# Side-chain swaps in a nanobody against DNA polymerase V

The target is DNA polymerase V from Enterobacterales, possibly a single domain of it: MPRQSDINPSFNAAITLDATGRRTITTAAFVKELAAHNHIWTLKQANRWIEEQQCDFKDISTEEGERRTFMIRNMGRIR

The starting nanobody, numbered sequentially along the chain as the target is: EVQLVESGGGLVQPGGSLRLSCAASDYTFSRYNFGWYRQAPGKGREFVAAIAPDGIIVYADSVKGRFTISRDNSKNTVYLQMNSLRAEDTAVYYCAANHISEPYTTYWGQGTQVTVSS

Computed backbone of the complex, before any changes:
């Protein structure tokens, strides 16, 4: 079974605060952090990983395609 | 399993340009994500740029606007065009590949030396 120890730090590093104080993550930022940890993923792979987590995220994207923006509601399930 | 061979490194003056190539030895070339990493003496390996099969590109902040990654599926080759080179770009540059179906395995080339010096 694959370990997620490198993936979770990459995800956490990609989280930012928007102008209203909400914690958000873009798929592009996540892919960039994954690459910095030697994981070269597509936007689609990164989105699939996010969507398969414990479902504490809300997709707030304003465009179609794989460049998503998610609002993070609960961090306690990301290990 | 893909084999990667980098070429195009060399000595260049500050402000100059070089184009690196990475030849991949796998007929399923189009199913790989590719990237460039670099390692300066005494430093850890640093991410430079990556390109996905659908053409989506990511750059490290330190090279954005100066470096361009591209791929040519007909030649099974990935390129890194490096413009406005600086002394801090001096490093061994490595091609890396990651099959889209095997996200936890990264393949590495042998590296090619880039030296930016007056």
């Amino acid at each position: 079974m694959p370990r997620q120890s490198d993936i979770n730090p990459s995800f956490n590093a990609a989280i930012t605060l928007d102008a209203t104080g909400r914690r958000t993550i873009t798929t592009a930022a996540f892919v960039k952090e994954l690459a910095a940890h030697n994981h070269i993923w597509t936007l689609k792979q990164a989105n699939r990983w996010i969507e398969e987590q414990q479902c504490d995220f809300k997709d707030i994207s304003t465009e179609e395609g794989e460049r998503r923006t998610f609002m993070i509601r609960n961090m306690g399930r990301i290990r | 399993e893909v084999q990667l061979v980098e070429s195009g490194g060399g000595l260049v003056q500050p402000g100059g340009s070089l184009r690196l190539s990475c030849a991949a030895s796998d007929y399923t070339f189009s199913r790989y994500n590719f990237g460039w990493y670099r390692q300066a003496p005494g430093k850890g390996r640093e991410f430079v740029a990556a390109i996905a099969p659908d053409g989506i590109i990511v750059y490290a902040d330190s090279v954005k606007g100066r470096f361009t990654i591209s791929r040519d599926n007909s030649k099974n080759t990935v390129y890194l065009q490096m413009n406005s080179l600086r002394a801090e770009d001096t490093a061994v540059y490595y091609c890396a590949a990651n099959h889209i179906s095997e996200p936890y395995t990264t393949y590495w080339g042998q590296g090619t030396q880039v030296t930016v010096s007056s």

All structures and outcomes here are computed predictions, not laboratory measurements.

## Valine in place of Tyr59

As far as predicted binding goes, valine in place of the binder's Tyr59 is neutral. In this CDR2 position both side chains only graze the target's Lys32, so the aromatic ring appears to contribute little. The starting design remains the template, the design on which each swap is made and against which it is judged.

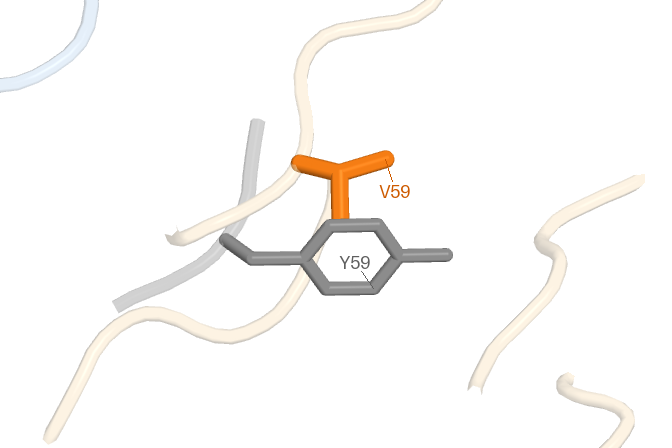
Valine in place of Tyr59, with the old side chain gray, the new one orange and no target residue (blue in these close-ups) near enough to be drawn. These views use one predicted model apiece and draw its polar contacts as dashes; the description keeps to bonds found in a majority of the models.

## Tryptophan in place of Tyr104

Tryptophan in place of Tyr104, in the binder's CDR3, hurts predicted binding. The tyrosine rests against the target's Trp41, whereas the variant cannot be placed reliably on the target. The larger double ring may be hard to accommodate, though there are no dependable contacts to confirm this. Tyr104 stays.

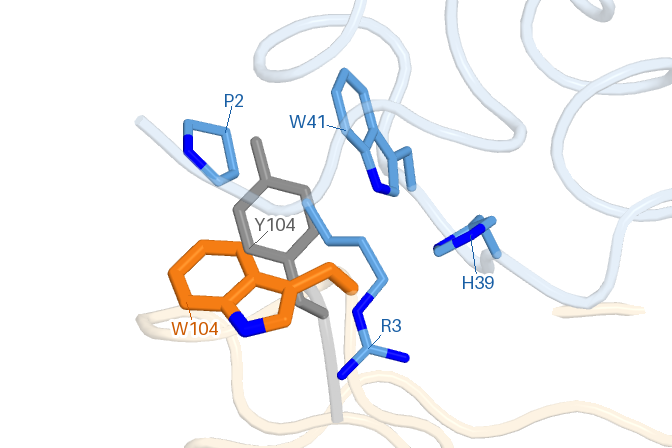
Tryptophan in place of Tyr104, with target residues Pro2, Arg3, His39 and Trp41.

## Phenylalanine in place of Thr106

Computationally, the binder carrying phenylalanine in place of Thr106 binds comparably to the template. This CDR3 threonine forms a hydrogen bond to the backbone of the target's Asn38. Phenylalanine cannot, and lies against target residues Pro2, Asn38 and Ile40 instead.

Elsewhere, the binder's Phe47, Ala50 and Asp54 gain contacts, while its Asn33 loses a hydrogen bond to the target's Gln45 and its Asn98 and Pro103 lose packing. Gains and losses seem to cancel, and the swap is not kept.

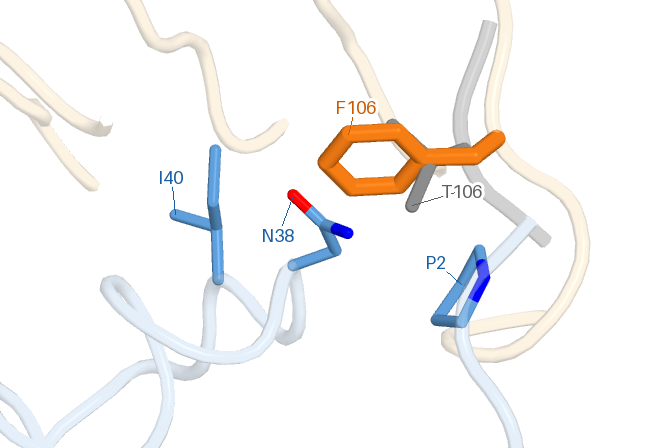
Phenylalanine in place of Thr106, with target residues Pro2, Asn38 and Ile40.

## Serine in place of Asn98

There is reason to expect that serine in place of the binder's Asn98 makes binding stronger. In CDR3, the asparagine presses against Ile40 in a target loop, and the shorter serine only brushes it. Reduced contact does not itself explain a gain, but a polar amide may be an awkward neighbor for a hydrocarbon side chain in a confined space. This variant becomes the template.

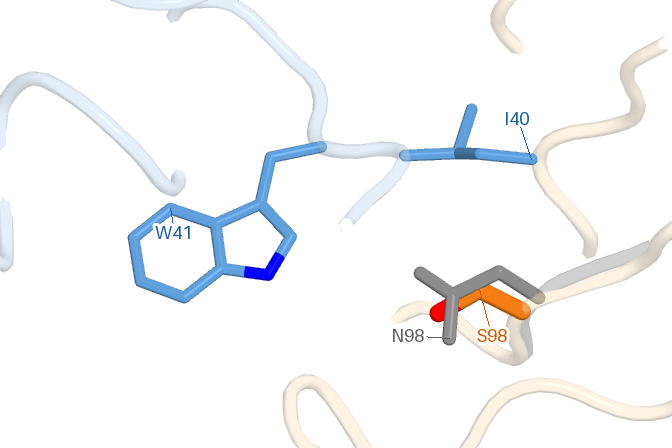
Serine in place of Asn98, with target residues Ile40 and Trp41.

## Valine in place of Ile100

With valine in place of the binder's Ile100, modelled binding is about the same. Valine gives up the isoleucine's packing against the target's Gln45 but keeps the hydrogen bond to it. That bond comes from the CDR3 backbone, which probably explains why a shorter side chain is tolerated. The template keeps Ile100.

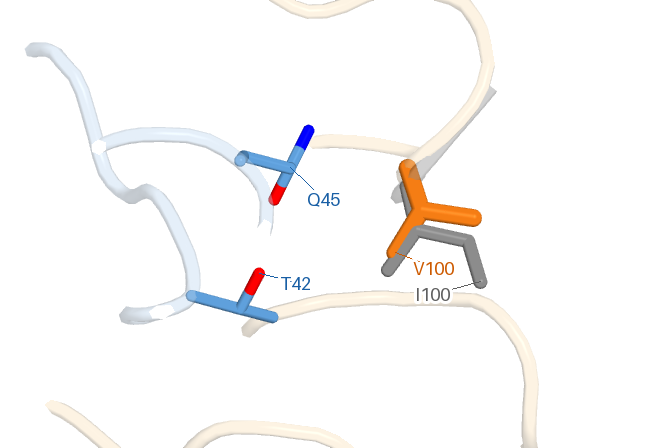
Valine in place of Ile100, with target residues Thr42 and Gln45.

## Arginine in place of Ser98

For predicted binding, arginine in place of the binder's Ser98 is highly detrimental. Serine sits lightly beside the target's Ile40, while the arginine variant has no trustworthy docked position. A long, charged side chain is plausibly a poor fit against this nonpolar residue, consistent with serine being preferred to asparagine. Ser98 is retained.

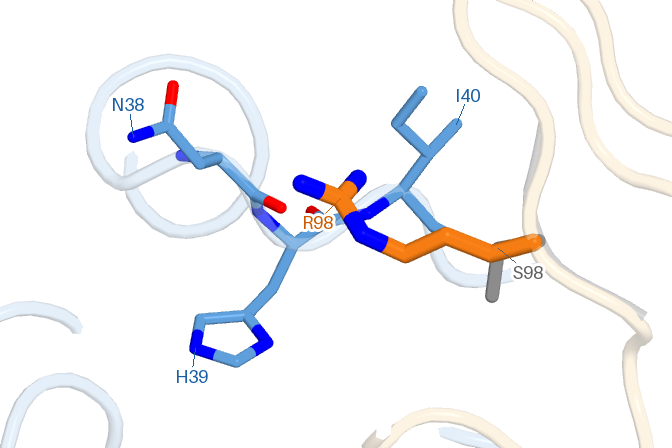
Arginine in place of Ser98, laid onto the earlier design's pose, with target residues Asn38, His39 and Ile40.

## Isoleucine in place of Pro53

Isoleucine in place of Pro53, in the binder's CDR2, greatly helps predicted binding. Old and new residues alike make only glancing contact with the target's Thr42, so direct contacts do not account for the gain.

The neighboring binder residue, Asp54, now meets Thr42 and forms a hydrogen bond to the backbone of the target's Leu43, while the binder's Tyr37 loses contact with the target's Ile40. Proline restricts backbone geometry, and removing it may let CDR2 settle more favorably. Ile53 joins Ser98 in the template.

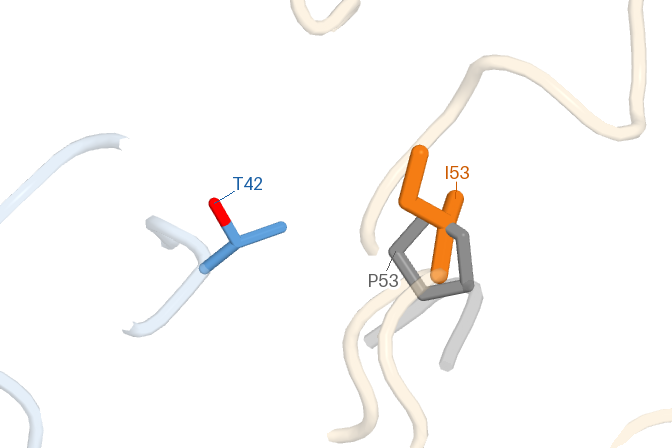
Isoleucine in place of Pro53, with target residue Thr42.

## Arginine in place of Gly35

In the calculation, the binder carrying arginine in place of Gly35 binds far less favorably than the template. This CDR1 glycine lies just within reach of the target's Ile40, and with arginine no convincing complex emerges. Having no side chain, glycine may leave room that the target loop needs. As at binder position 98, bulk and charge near Ile40 seem unwelcome, and the swap is discarded.

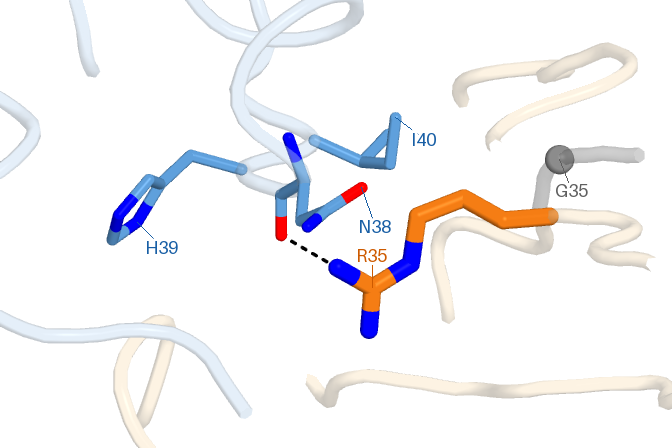
Arginine in place of Gly35, with target residues Asn38, His39 and Ile40.

## Phenylalanine in place of Tyr104

Phenylalanine in place of the binder's Tyr104 is expected to make binding neither stronger nor weaker. In the current template, tyrosine lies against the target's Ile7 and Trp41. Phenylalanine keeps these contacts and also reaches the target's Arg3. The hydroxyl group appears dispensable, but removing it brings no advantage, so the template is unchanged.

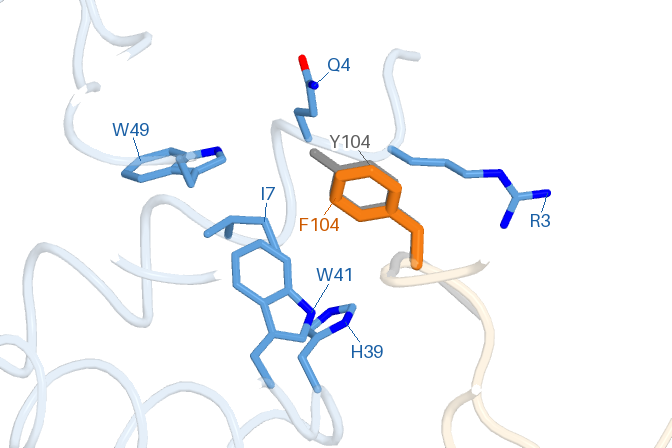
Phenylalanine in place of Tyr104, with target residues Arg3, Gln4, Ile7, His39, Trp41 and Trp49.

## Valine in place of Ile100, alongside Ile53

After valine in place of Ile100, now in the binder that carries Ile53, predicted binding is essentially the same. This time valine preserves both the backbone hydrogen bond and the packing against the target's Gln45. The outcome is alike with or without that packing, suggesting that isoleucine's extra carbon matters little. Ile100 stays.

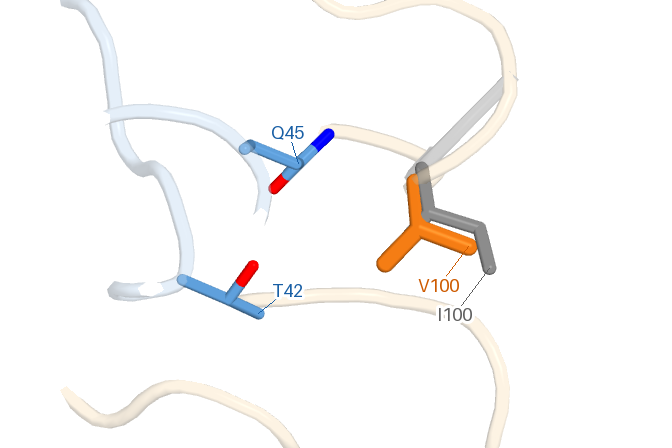
Valine in place of Ile100, with target residues Thr42 and Gln45.

## Aspartate in place of Ala52, with phenylalanine in place of Ile56 and Tyr59

As far as modelled binding goes, aspartate in place of Ala52, together with phenylalanine in place of both Ile56 and Tyr59, is beneficial. All lie in the binder's CDR2. Asp52 rests against the target's Thr42, as alanine does. Ile56 touches the target's helical residues Val31 and Leu43, and the broader Phe56 extends that contact to Ala28 and Arg67. Phe59 forms a backbone hydrogen bond to the target's Lys32, which Tyr59 only skims.

Elsewhere in the binder, Tyr37 gains packing against the target's Ala35 and Ser98 against its Ile40, while Asp54 loses its contacts with target residues Thr42 and Leu43. An aromatic ring covering a largely nonpolar patch is an attractive explanation, but this variant cannot assign credit to any one swap. All three enter the template.

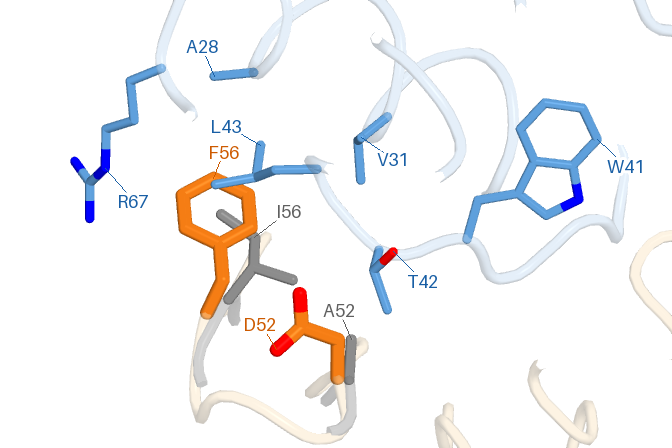
Phenylalanine in place of Ile56 and aspartate in place of Ala52, with target residues Ala28, Val31, Trp41, Thr42, Leu43 and Arg67.

## Tyrosine in place of Phe59

Tyrosine in place of the binder's Phe59 neither helps nor hurts predicted binding. The backbone hydrogen bond to the target's Lys32 survives the reversal, so it does not require phenylalanine. The preceding gain therefore probably comes from Asp52, Phe56 or both. The template keeps Phe59.

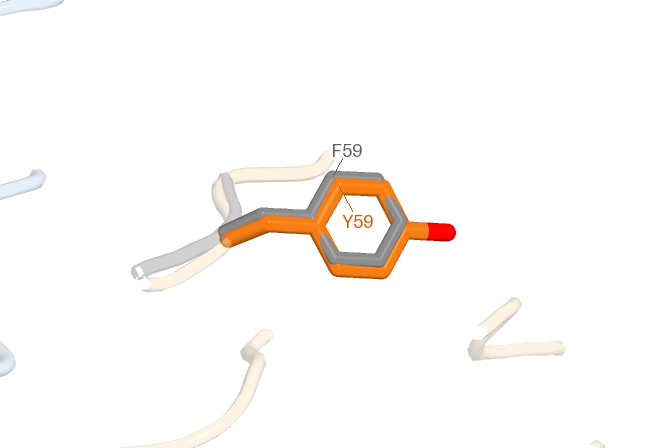
Tyrosine in place of Phe59, with no target residue near enough to be drawn.

## Valine, glutamine and phenylalanine in place of Ser98, Ile100 and Pro103

Computationally, the binder with valine in place of Ser98, glutamine in place of Ile100 and phenylalanine in place of Pro103 compares unfavorably with the template. Locally, these CDR3 swaps lose little. Val98 still meets the target's Ile40, and Gln100 bonds to its Gln45 through the side chain instead of the backbone. Phe103 retains proline's packing and backbone hydrogen bond with the target's Trp41, and also touches Gln45.

Farther away, the binder's Asn33 and Phe59 lose their hydrogen bonds to the target's Gln45 and Lys32, respectively, and its Tyr37 loses packing against the target's Ala35. A bulkier CDR3 may shift the whole binder, though no single swap can be blamed. None is kept.

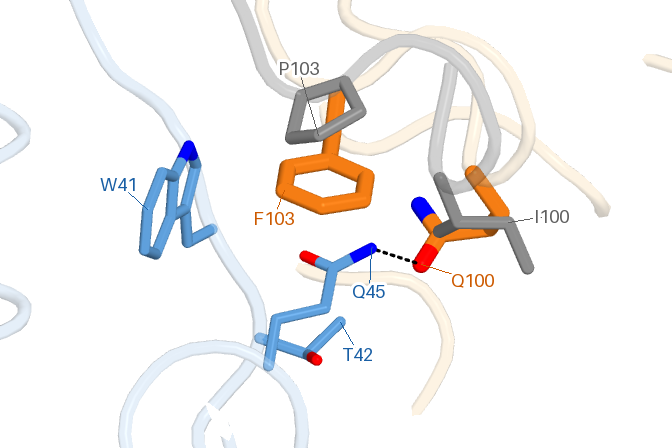
Phenylalanine in place of Pro103 and glutamine in place of Ile100, with target residues Trp41, Thr42 and Gln45.

## Leucine in place of Ala50 and Phe56, with threonine in place of Ser98

There is reason to expect that leucine in place of the binder's Ala50 and Phe56, together with threonine in place of Ser98, weakens binding. In CDR2, Leu50 presses on the target's Ile40, which alanine scarcely reaches, while Thr98 makes lighter contact with Ile40 than serine does. Leu56 keeps the target's Leu43 but gives up Ala28, Val31 and Arg67. The binder's Phe47 also loses contact with the target's Ala36.

Reduced coverage at binder position 56 and crowding around the target's Ile40 are both plausible causes, and they cannot be separated here. The template stands.

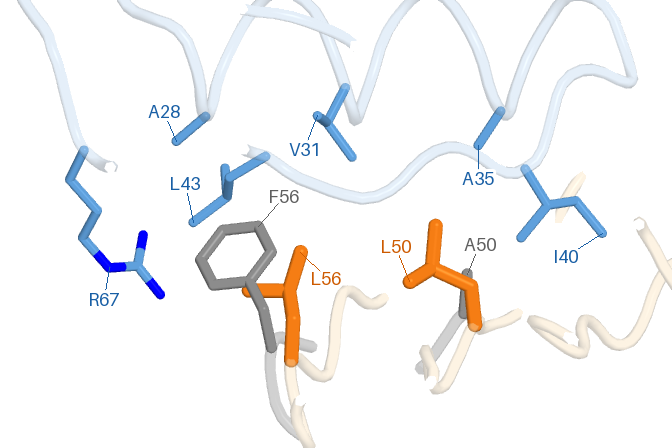
Leucine in place of Phe56 and Ala50, with target residues Ala28, Val31, Ala35, Ile40, Leu43 and Arg67.

## Lysine in place of Tyr104

With lysine in place of the binder's Tyr104, computed binding is about the same. Tyrosine now lies against the target's Gln4, Ile7 and Trp41, whereas lysine merely brushes its His39. Losing this packing without penalty suggests that the ring contributes less than its contacts imply. The swap is not adopted.

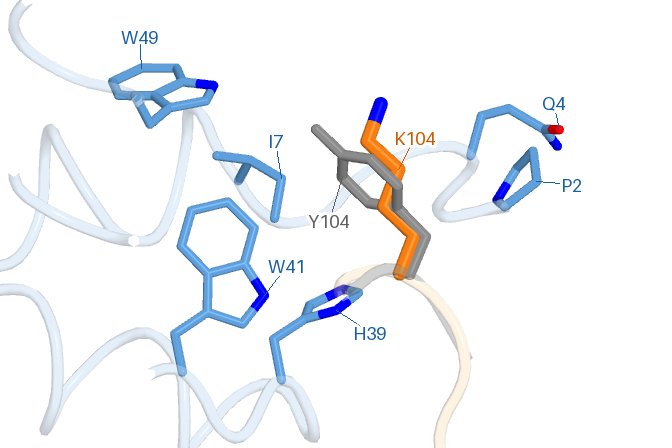
Lysine in place of Tyr104, with target residues Pro2, Gln4, Ile7, His39, Trp41 and Trp49.

## Histidine in place of Tyr104

For predicted binding, histidine in place of the binder's Tyr104 is neutral. It exchanges tyrosine's packing against target residues Gln4, Ile7 and Trp41 for faint contact with Met1, Pro2 and Gln4. The position thus seems to accept varied chemistry, with only the bulky tryptophan, tested on the starting design, faring worse. Tyr104 remains.

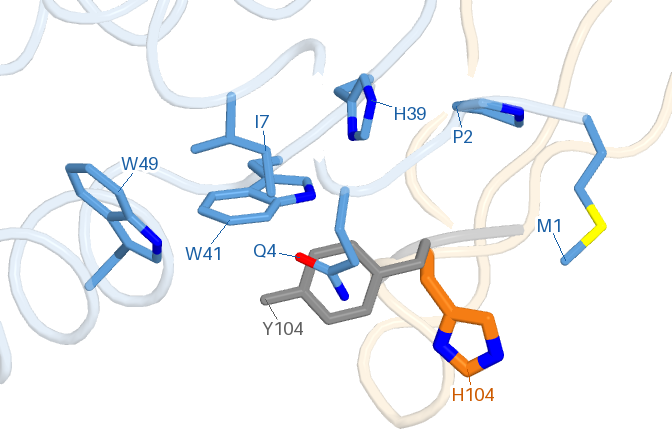
Histidine in place of Tyr104, with target residues Met1, Pro2, Gln4, Ile7, His39, Trp41 and Trp49.

## What the target asks of a binder

The best design carries Asp52, Ile53, Phe56, Phe59 and Ser98. It is predicted to bind far better than the starting nanobody, through a confidently modelled interface.

Its sequence is: EVQLVESGGGLVQPGGSLRLSCAASDYTFSRYNFGWYRQAPGKGREFVAAIDIDGFIVFADSVKGRFTISRDNSKNTVYLQMNSLRAEDTAVYYCAASHISEPYTTYWGQGTQVTVSS

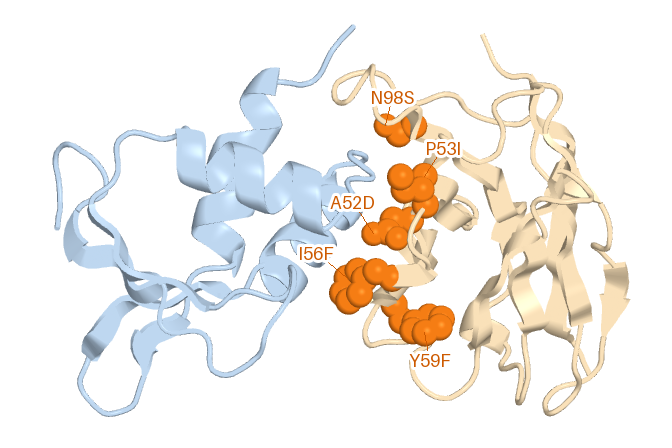
The whole final complex, with the target pale blue, the binder pale orange and the side chains that differ from the start shown as orange spheres.

The predictions favor a binder that engages the target's loop from Asn38 to Thr42 and the helices flanking it. Polar side chains on the binder's Asn33, Tyr37 and Thr106 form hydrogen bonds to the target backbone at Ile40, Ala35 and Asn38, respectively. The binder's backbone at Ile100 and Pro103 bonds to the target's Gln45 and Trp41, and its Asp61 forms a salt bridge with the target's Lys32. Phe47, Val58 and Trp108 of the binder add packing. Most of these positions were never varied alone, so their importance is inferred from the structure.

Facing the target's Ile40, the predictions favor small binder residues, glycine at 35 and serine at 98. In CDR2 they strongly favor isoleucine over proline at 53. They also favor phenylalanine at 56, covering the target's Ala28, Val31, Leu43 and Arg67, although its benefit is seen only together with Asp52. Binder positions 59 and 104 tolerate several side chains, position 100 accepts isoleucine or valine, and position 106 accepts threonine or phenylalanine.

The predictions disfavor tryptophan at binder position 104, both combinations that enlarge Ser98 alongside other swaps and, above all, arginine at 35 or 98, where the target presents Ile40.